The target is a bacterial YCII-related domain-containing protein.

Target sequence: MKYLLLVHHDEEAFAKMSAATRAQLLAESIQLCHRLNGKGQYVHASPLQPAATGAIVRVRDGKPTVTDGPFIETHEQLAGYFLIDAKDRDDAIRIAGLVPGARIGSVEVRPLREITGLPRE

Starting minibinder sequence: SEEMRKKIVEAAKEFYGEEMAERVKELLEEIGGFFTPEELLEKIKEAFEERGYDDSWLDWLFNQFDSKEEKIEVLGVFLANALQ

Backbone model:
Amino acid sequence: MKYLLLVHHDEEAFAKMSAATRAQLLAESIQLCHRLNGKGQYVHASPLQPAATGAIVRVRDGKPTVTDGPFIETHEQLAGYFLIDAKDRDDAIRIAGLVPGARIGSVEVRPLREITGLPRE
Amino acid sequence: SEEMRKKIVEAAKEFYGEEMAERVKELLEEIGGFFTPEELLEKIKEAFEERGYDDSWLDWLFNQFDSKEEKIEVLGVFLANALQ
């Protein structure tokens, strides 16, 4: 069953970390992806650009609006994601605990709804 | 250079402790000579390959850091990961 792991952290606190600390966290995340892939549990993952580079699009009565920045101003902002294939919810939570972002922020675990009719991967 | 080696070993000691720093120092001696962070990066990639580790991510991660000082710290992280 597929789970989305949404990694949130305090961007200001992350930016104040040393280059060595930031590099180690990124290296651990990459290495986790390779370990998961070796077990058939990796689907995709990526770090995201800062929340300030994002935009929020809404359409009401056929009229689009665009607001720059994150959906909401919070202490922790979405910083990356993992898409995994886990045995069950407990296995997905265990994997989320291995994500380096769990130590410096939070990892949200959300099961995917199975759907047919999407383009092939 | 000897100055770069000292900075790398010092960074490794600060982030991974003295035991890892000594192992990093020994690996740097085995790697041999280099003059730039980029030259050391290429030699670290060879060390990963010799150990059977994937090295495809090292270039990307190295280039997320712009300053020479940051790159030196990042190379220390790579050396520690080669030894873990």

Every structure and change in binding described here is a computed prediction, not a measurement.

Q: If we make E73K in the binder, do we lose affinity?

A: Yes, predicted affinity falls sharply. In the starting design, E73 on helix 5 rests against target A19 and A20 and hydrogen-bonds to the backbone of A20. Lysine reverses the charge and cannot accept a hydrogen bond, which may explain why this variant has no reliable bound structure.

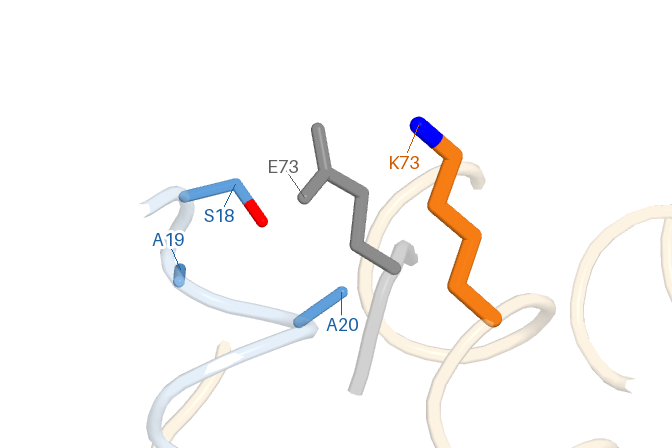
E73K beside target S18, A19 and A20, with the old side chain in gray, the new one in orange and target residues in blue. In every panel, a dashed line is a polar contact in that particular model; the discussion ignores those that don't recur across predictions.

Q: Suppose I introduce E73L instead. What happens to binding?

A: Predicted binding decreases greatly, and the binder cannot be placed with confidence. Leucine could in principle cover the two target alanines, but its side chain forms no hydrogen bonds. Nonpolar contact alone seems insufficient here, and E73 stays.

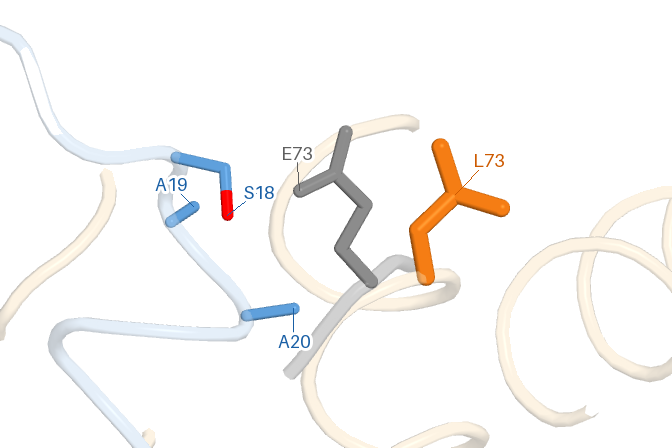
E73L, overlaid on the earlier design's pose, near target S18, A19 and A20.

Q: Gain, loss or no change from F15Y/F65Q?

A: A large predicted loss. Binder F15, on helix 1, touches target A20, while the binder's loop residue F65 covers target A19, R22 and A23. The variant adds a hydroxyl to one ring and replaces the other with a polar amide. Its binding geometry is uncertain, and either substitution could be responsible.

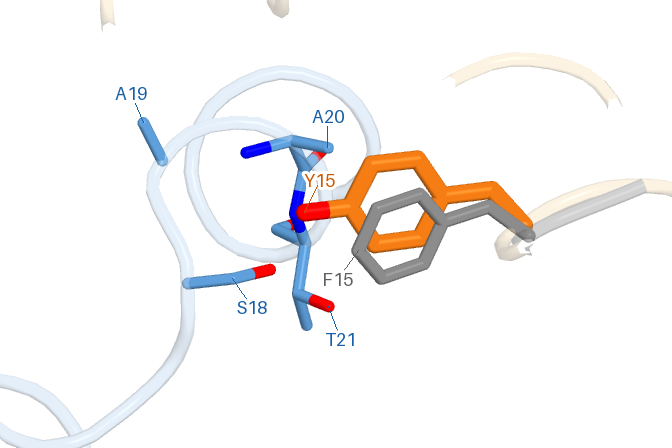
F15Y, overlaid on the earlier pose, with target S18 through T21.

Q: Does F65E on its own cost affinity?

A: Yes, computed affinity drops steeply, and no convincing complex emerges. Glutamate might seem a good partner for target R22, but the ring it replaces also lies over two alanines. That patch probably needs a well-fitted nonpolar cover more than another charge.

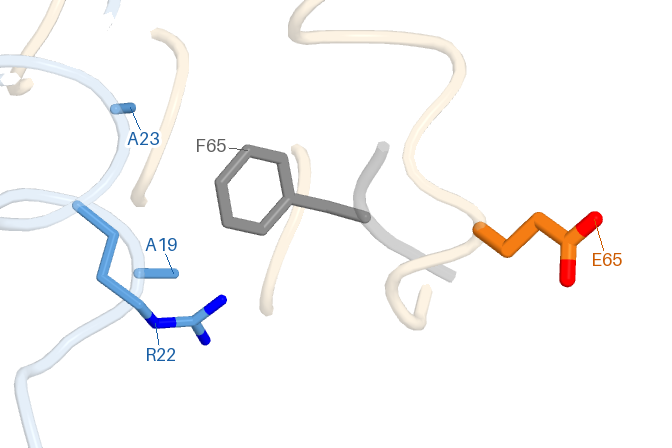
F65E, set on the earlier pose, beside target A19, R22 and A23.

Q: Say I introduce F65V/E73Y. How does binding respond?

A: It is predicted to weaken greatly, with no dependable pose. Valine is hydrophobic but has less reach than F65, and tyrosine puts a bulky ring where E73 meets the target backbone. Both original residues touch target A19, so the pair may disturb the same patch twice.

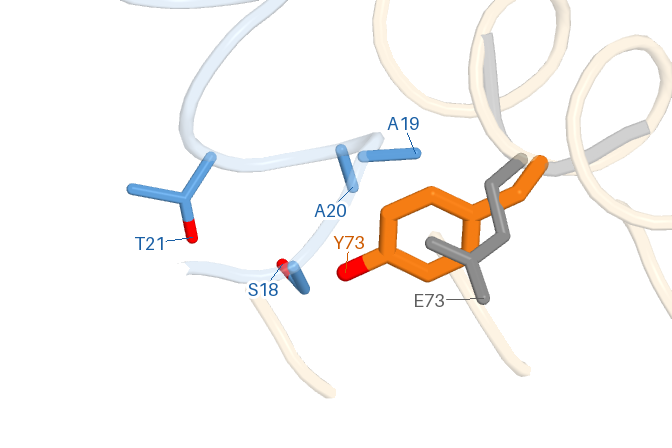
E73Y, set on the earlier pose, with target S18 through T21.

Q: Is E70N a gain, a loss or neither?

A: A large loss in modelled binding. E70, on binder helix 5, touches target A19 and forms a salt bridge with R22. Asparagine is shorter and neutral, so removal of that charge pair is a likely cause, although the variant's placement is too uncertain to show new contacts.

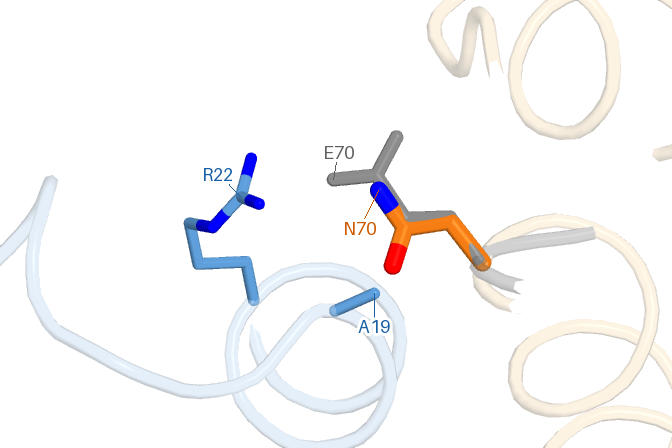
E70N, superimposed on the earlier pose, near target A19 and R22.

Q: If we make F15K/E39K, does affinity fall?

A: Yes, it is predicted to fall a long way, leaving the bound arrangement unresolved. One lysine replaces the ring against target A20 with a flexible, charged chain. The other reverses a charge on binder helix 3, where E39 has no persistent target contact. The cost could arise at the interface or within the binder itself.

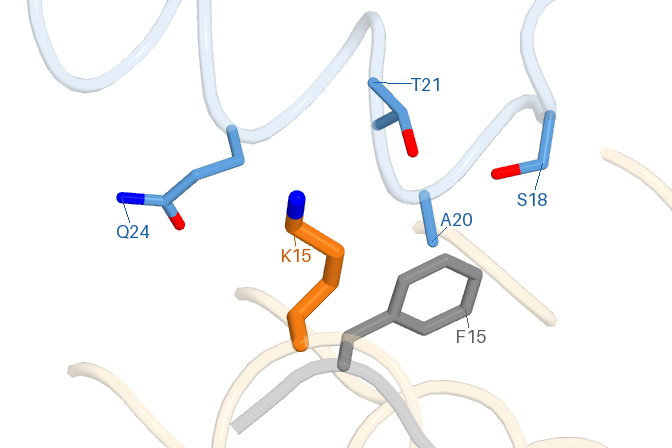
F15K with target S18, A20, T21 and Q24.

Q: What happens to binding if I introduce D54Q/F65Y?

A: Computed binding decreases sharply, without a trustworthy pose. D54 sits in a binder loop against target H34, and glutamine lengthens it and removes its charge. Tyrosine keeps the ring at 65 but adds a hydroxyl that may be hard to accommodate near target A19 and A23. The two effects cannot be separated.

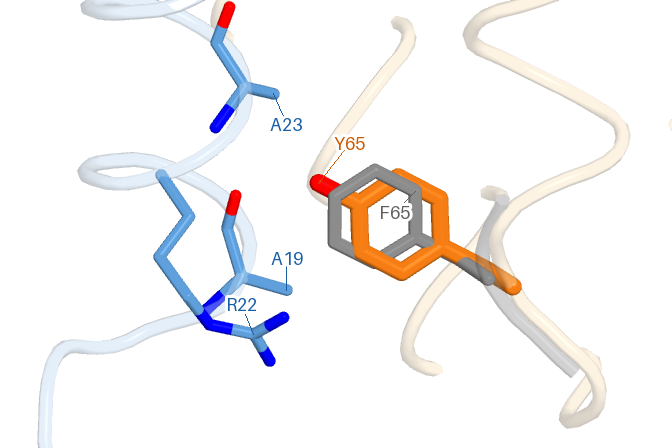
F65Y, overlaid on the earlier pose, beside target A19, R22 and A23.

Q: Gain, loss or no change from D54T/E73F?

A: A large predicted loss, so the start remains the best design so far. No clear binding mode emerges. Phenylalanine cannot reproduce the hydrogen bond from E73 to target A20, in line with the earlier substitutions there, though threonine near target H34 may also contribute.

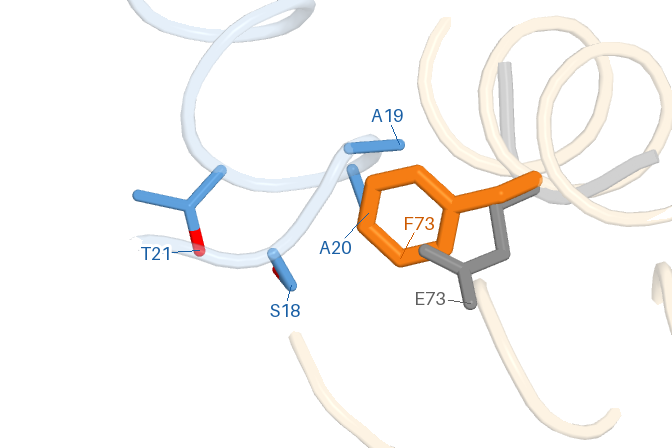
E73F, overlaid on the earlier pose, with target S18 through T21.

Q: If we make F35E/N81Y, do we lose affinity?

A: No, predicted affinity rises greatly, and both substitutions are carried forward in the best design so far. On binder helix 5, N81 hydrogen-bonds to target Q24 and Q31. Y81 instead lies against A27 and Q31 and hydrogen-bonds to the backbone of E28. Elsewhere, binder F15 gains contact with target Q24, while binder D54 loses contact with H34.

Tyrosine plausibly suits this stretch of target helix because its ring can cover the surface around a small alanine while its hydroxyl finds a polar partner. Binder loop position 35 has no lasting target contact before or after, but F35E could help indirectly, so the gain belongs to the pair.

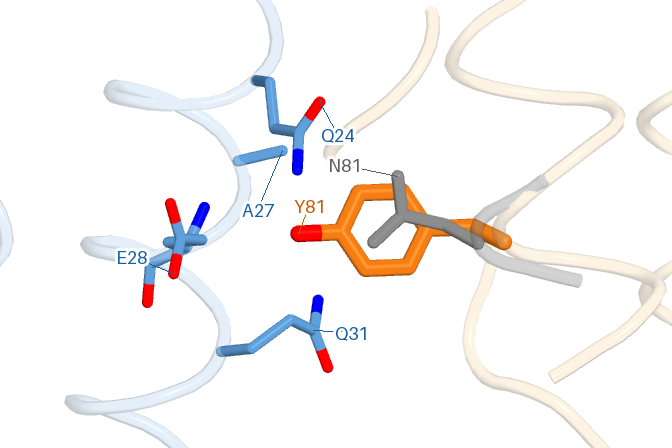
N81Y with target Q24, A27, E28 and Q31.

Q: Suppose I now introduce Y81K. What happens to binding?

A: Modelled binding decreases greatly, so Y81 is kept. Lysine hydrogen-bonds to target Q31 but gives up the packing against A27 and Q31 and the bond to the E28 backbone. With E35 present in both designs, this comparison shows that position 81 matters in its own right. One flexible polar contact appears to be a poor exchange for the ring and its hydroxyl.

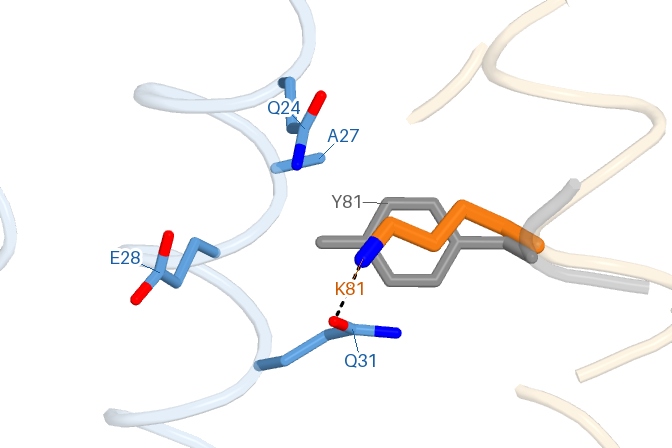
Y81K with target Q24, A27, E28 and Q31.

Q: Does W60M/E73W bring a gain, a loss or no change?

A: A large computed loss, with the binder's position left in doubt. W60, on binder helix 4, rests on P47 in a target strand, and methionine lacks the flat aromatic face that often suits proline. E73W also removes the carboxylate from a residue that now hydrogen-bonds to the backbone of both A19 and A20 on the target. Either change could account for the result.

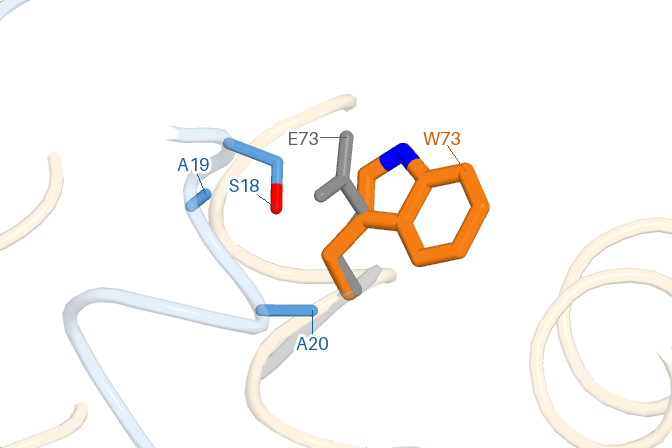
E73W, superimposed on the earlier pose, near target S18, A19 and A20.

Q: Do we give up affinity with W57Y/F65W?

A: Yes, predicted affinity is far lower, and there is no reliable complex to inspect. W57, on binder helix 4, covers target A27 and I30. The variant shrinks that ring system and enlarges the one at 65. Both remain aromatic, which suggests that exact size and shape matter at one or both sites.

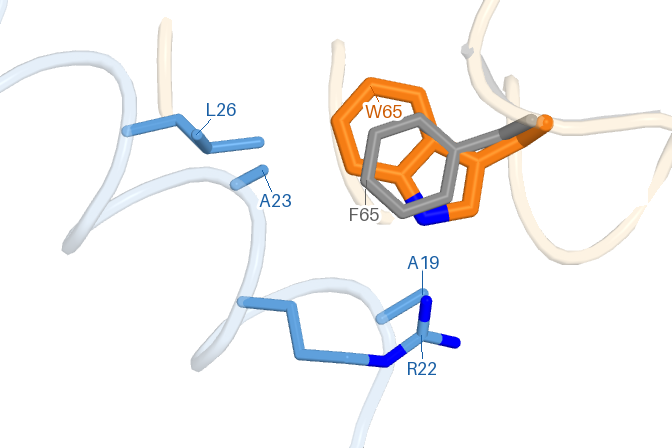
F65W, set on the earlier pose, beside target A19, R22, A23 and L26.

Q: Say I introduce F65I. What becomes of binding?

A: It is expected to weaken sharply, and the variant has no well-defined pose. Isoleucine preserves hydrophobicity, so that property alone is not enough. Its branched chain probably cannot match the way a flat phenyl ring spans target A19, R22 and A23. F65 stays.

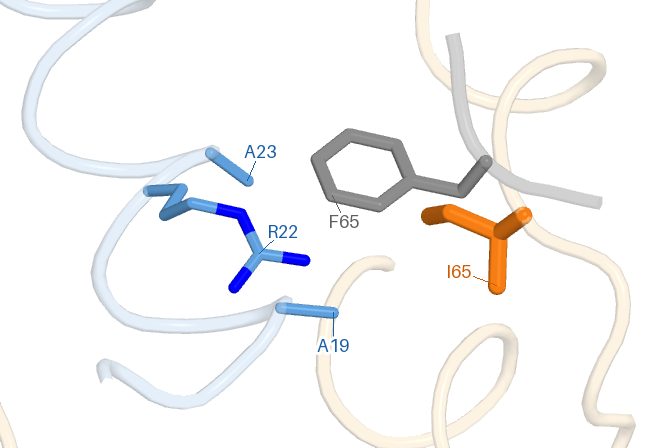
F65I with target A19, R22 and A23.

Q: Gain, loss or no change from F15V?

A: A predicted gain, and V15 joins the best design so far. Before the substitution, F15 touches target A20, T21 and Q24. Valine keeps A20 and Q24 and lets go of T21, while neighbouring binder E14 gains a hydrogen bond to target S18. The smaller nonpolar side chain may let helix 1 settle in a way that allows this bond.

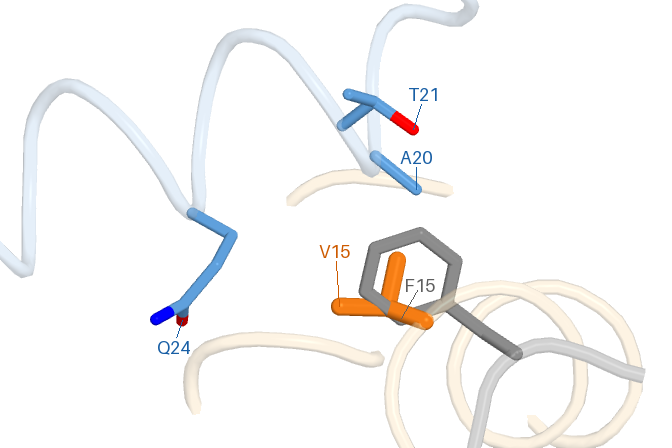
F15V with target A20, T21 and Q24.

Q: If we make F65T/E73H, do we lose affinity?

A: Yes, computed affinity falls steeply, no credible pose remains, and neither substitution is kept. Threonine offers much less nonpolar surface than F65, and histidine is unlikely to copy the bonds from E73 to the backbone of target A19 and A20. Their separate shares of the loss are unknown.

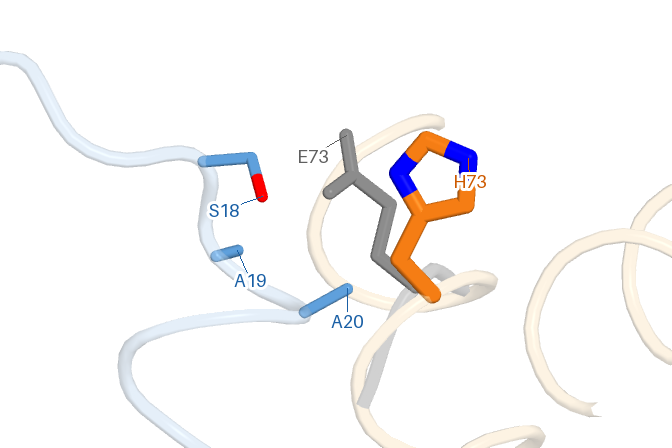
E73H with target S18, A19 and A20.

Q: Which design ranks best overall?

A: The one carrying F15V/F35E/N81Y. It is predicted to bind far better than the start, and its interface is modelled with confidence.

Its sequence: SEEMRKKIVEAAKEVYGEEMAERVKELLEEIGGFETPEELLEKIKEAFEERGYDDSWLDWLFNQFDSKEEKIEVLGVFLAYALQ

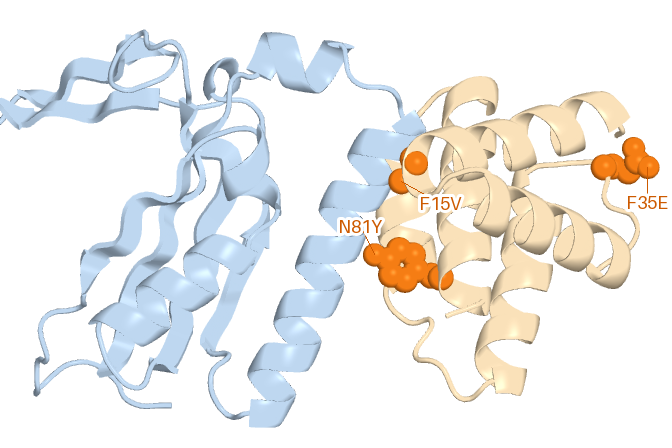
The whole final complex, with the target in pale blue, the binder in pale orange and the side chains that differ from the start as orange spheres.

Q: What does this target want from a binder?

A: The predictions favor close nonpolar cover along the target helix from A19 to Q31, supported by specific polar contacts. Near the beginning of that helix, they favor three binder residues: F65 over A19, R22 and A23, E70 paired with R22, and E73 bonded to the backbone of A19 and A20. A helix's first turn has free backbone NH groups, which may explain the preference for glutamate at 73.

Further along, they favor binder Y81, which in the final design lies against target Q24, A27 and Q31 and hydrogen-bonds to Q24 and the E28 backbone. At binder position 15, compact valine is preferred to phenylalanine. Binder Y16, W57, W60, L61, V74 and V77 supply the remaining packing, though none is tested alone.

The changes to avoid, on these predictions, are lysine or leucine at 73, a neutral amide at 70, lysine at 81, and a charged or branched side chain at 65. Every variant that replaces F65 or E73, alone or in a pair, is predicted to bind far less well.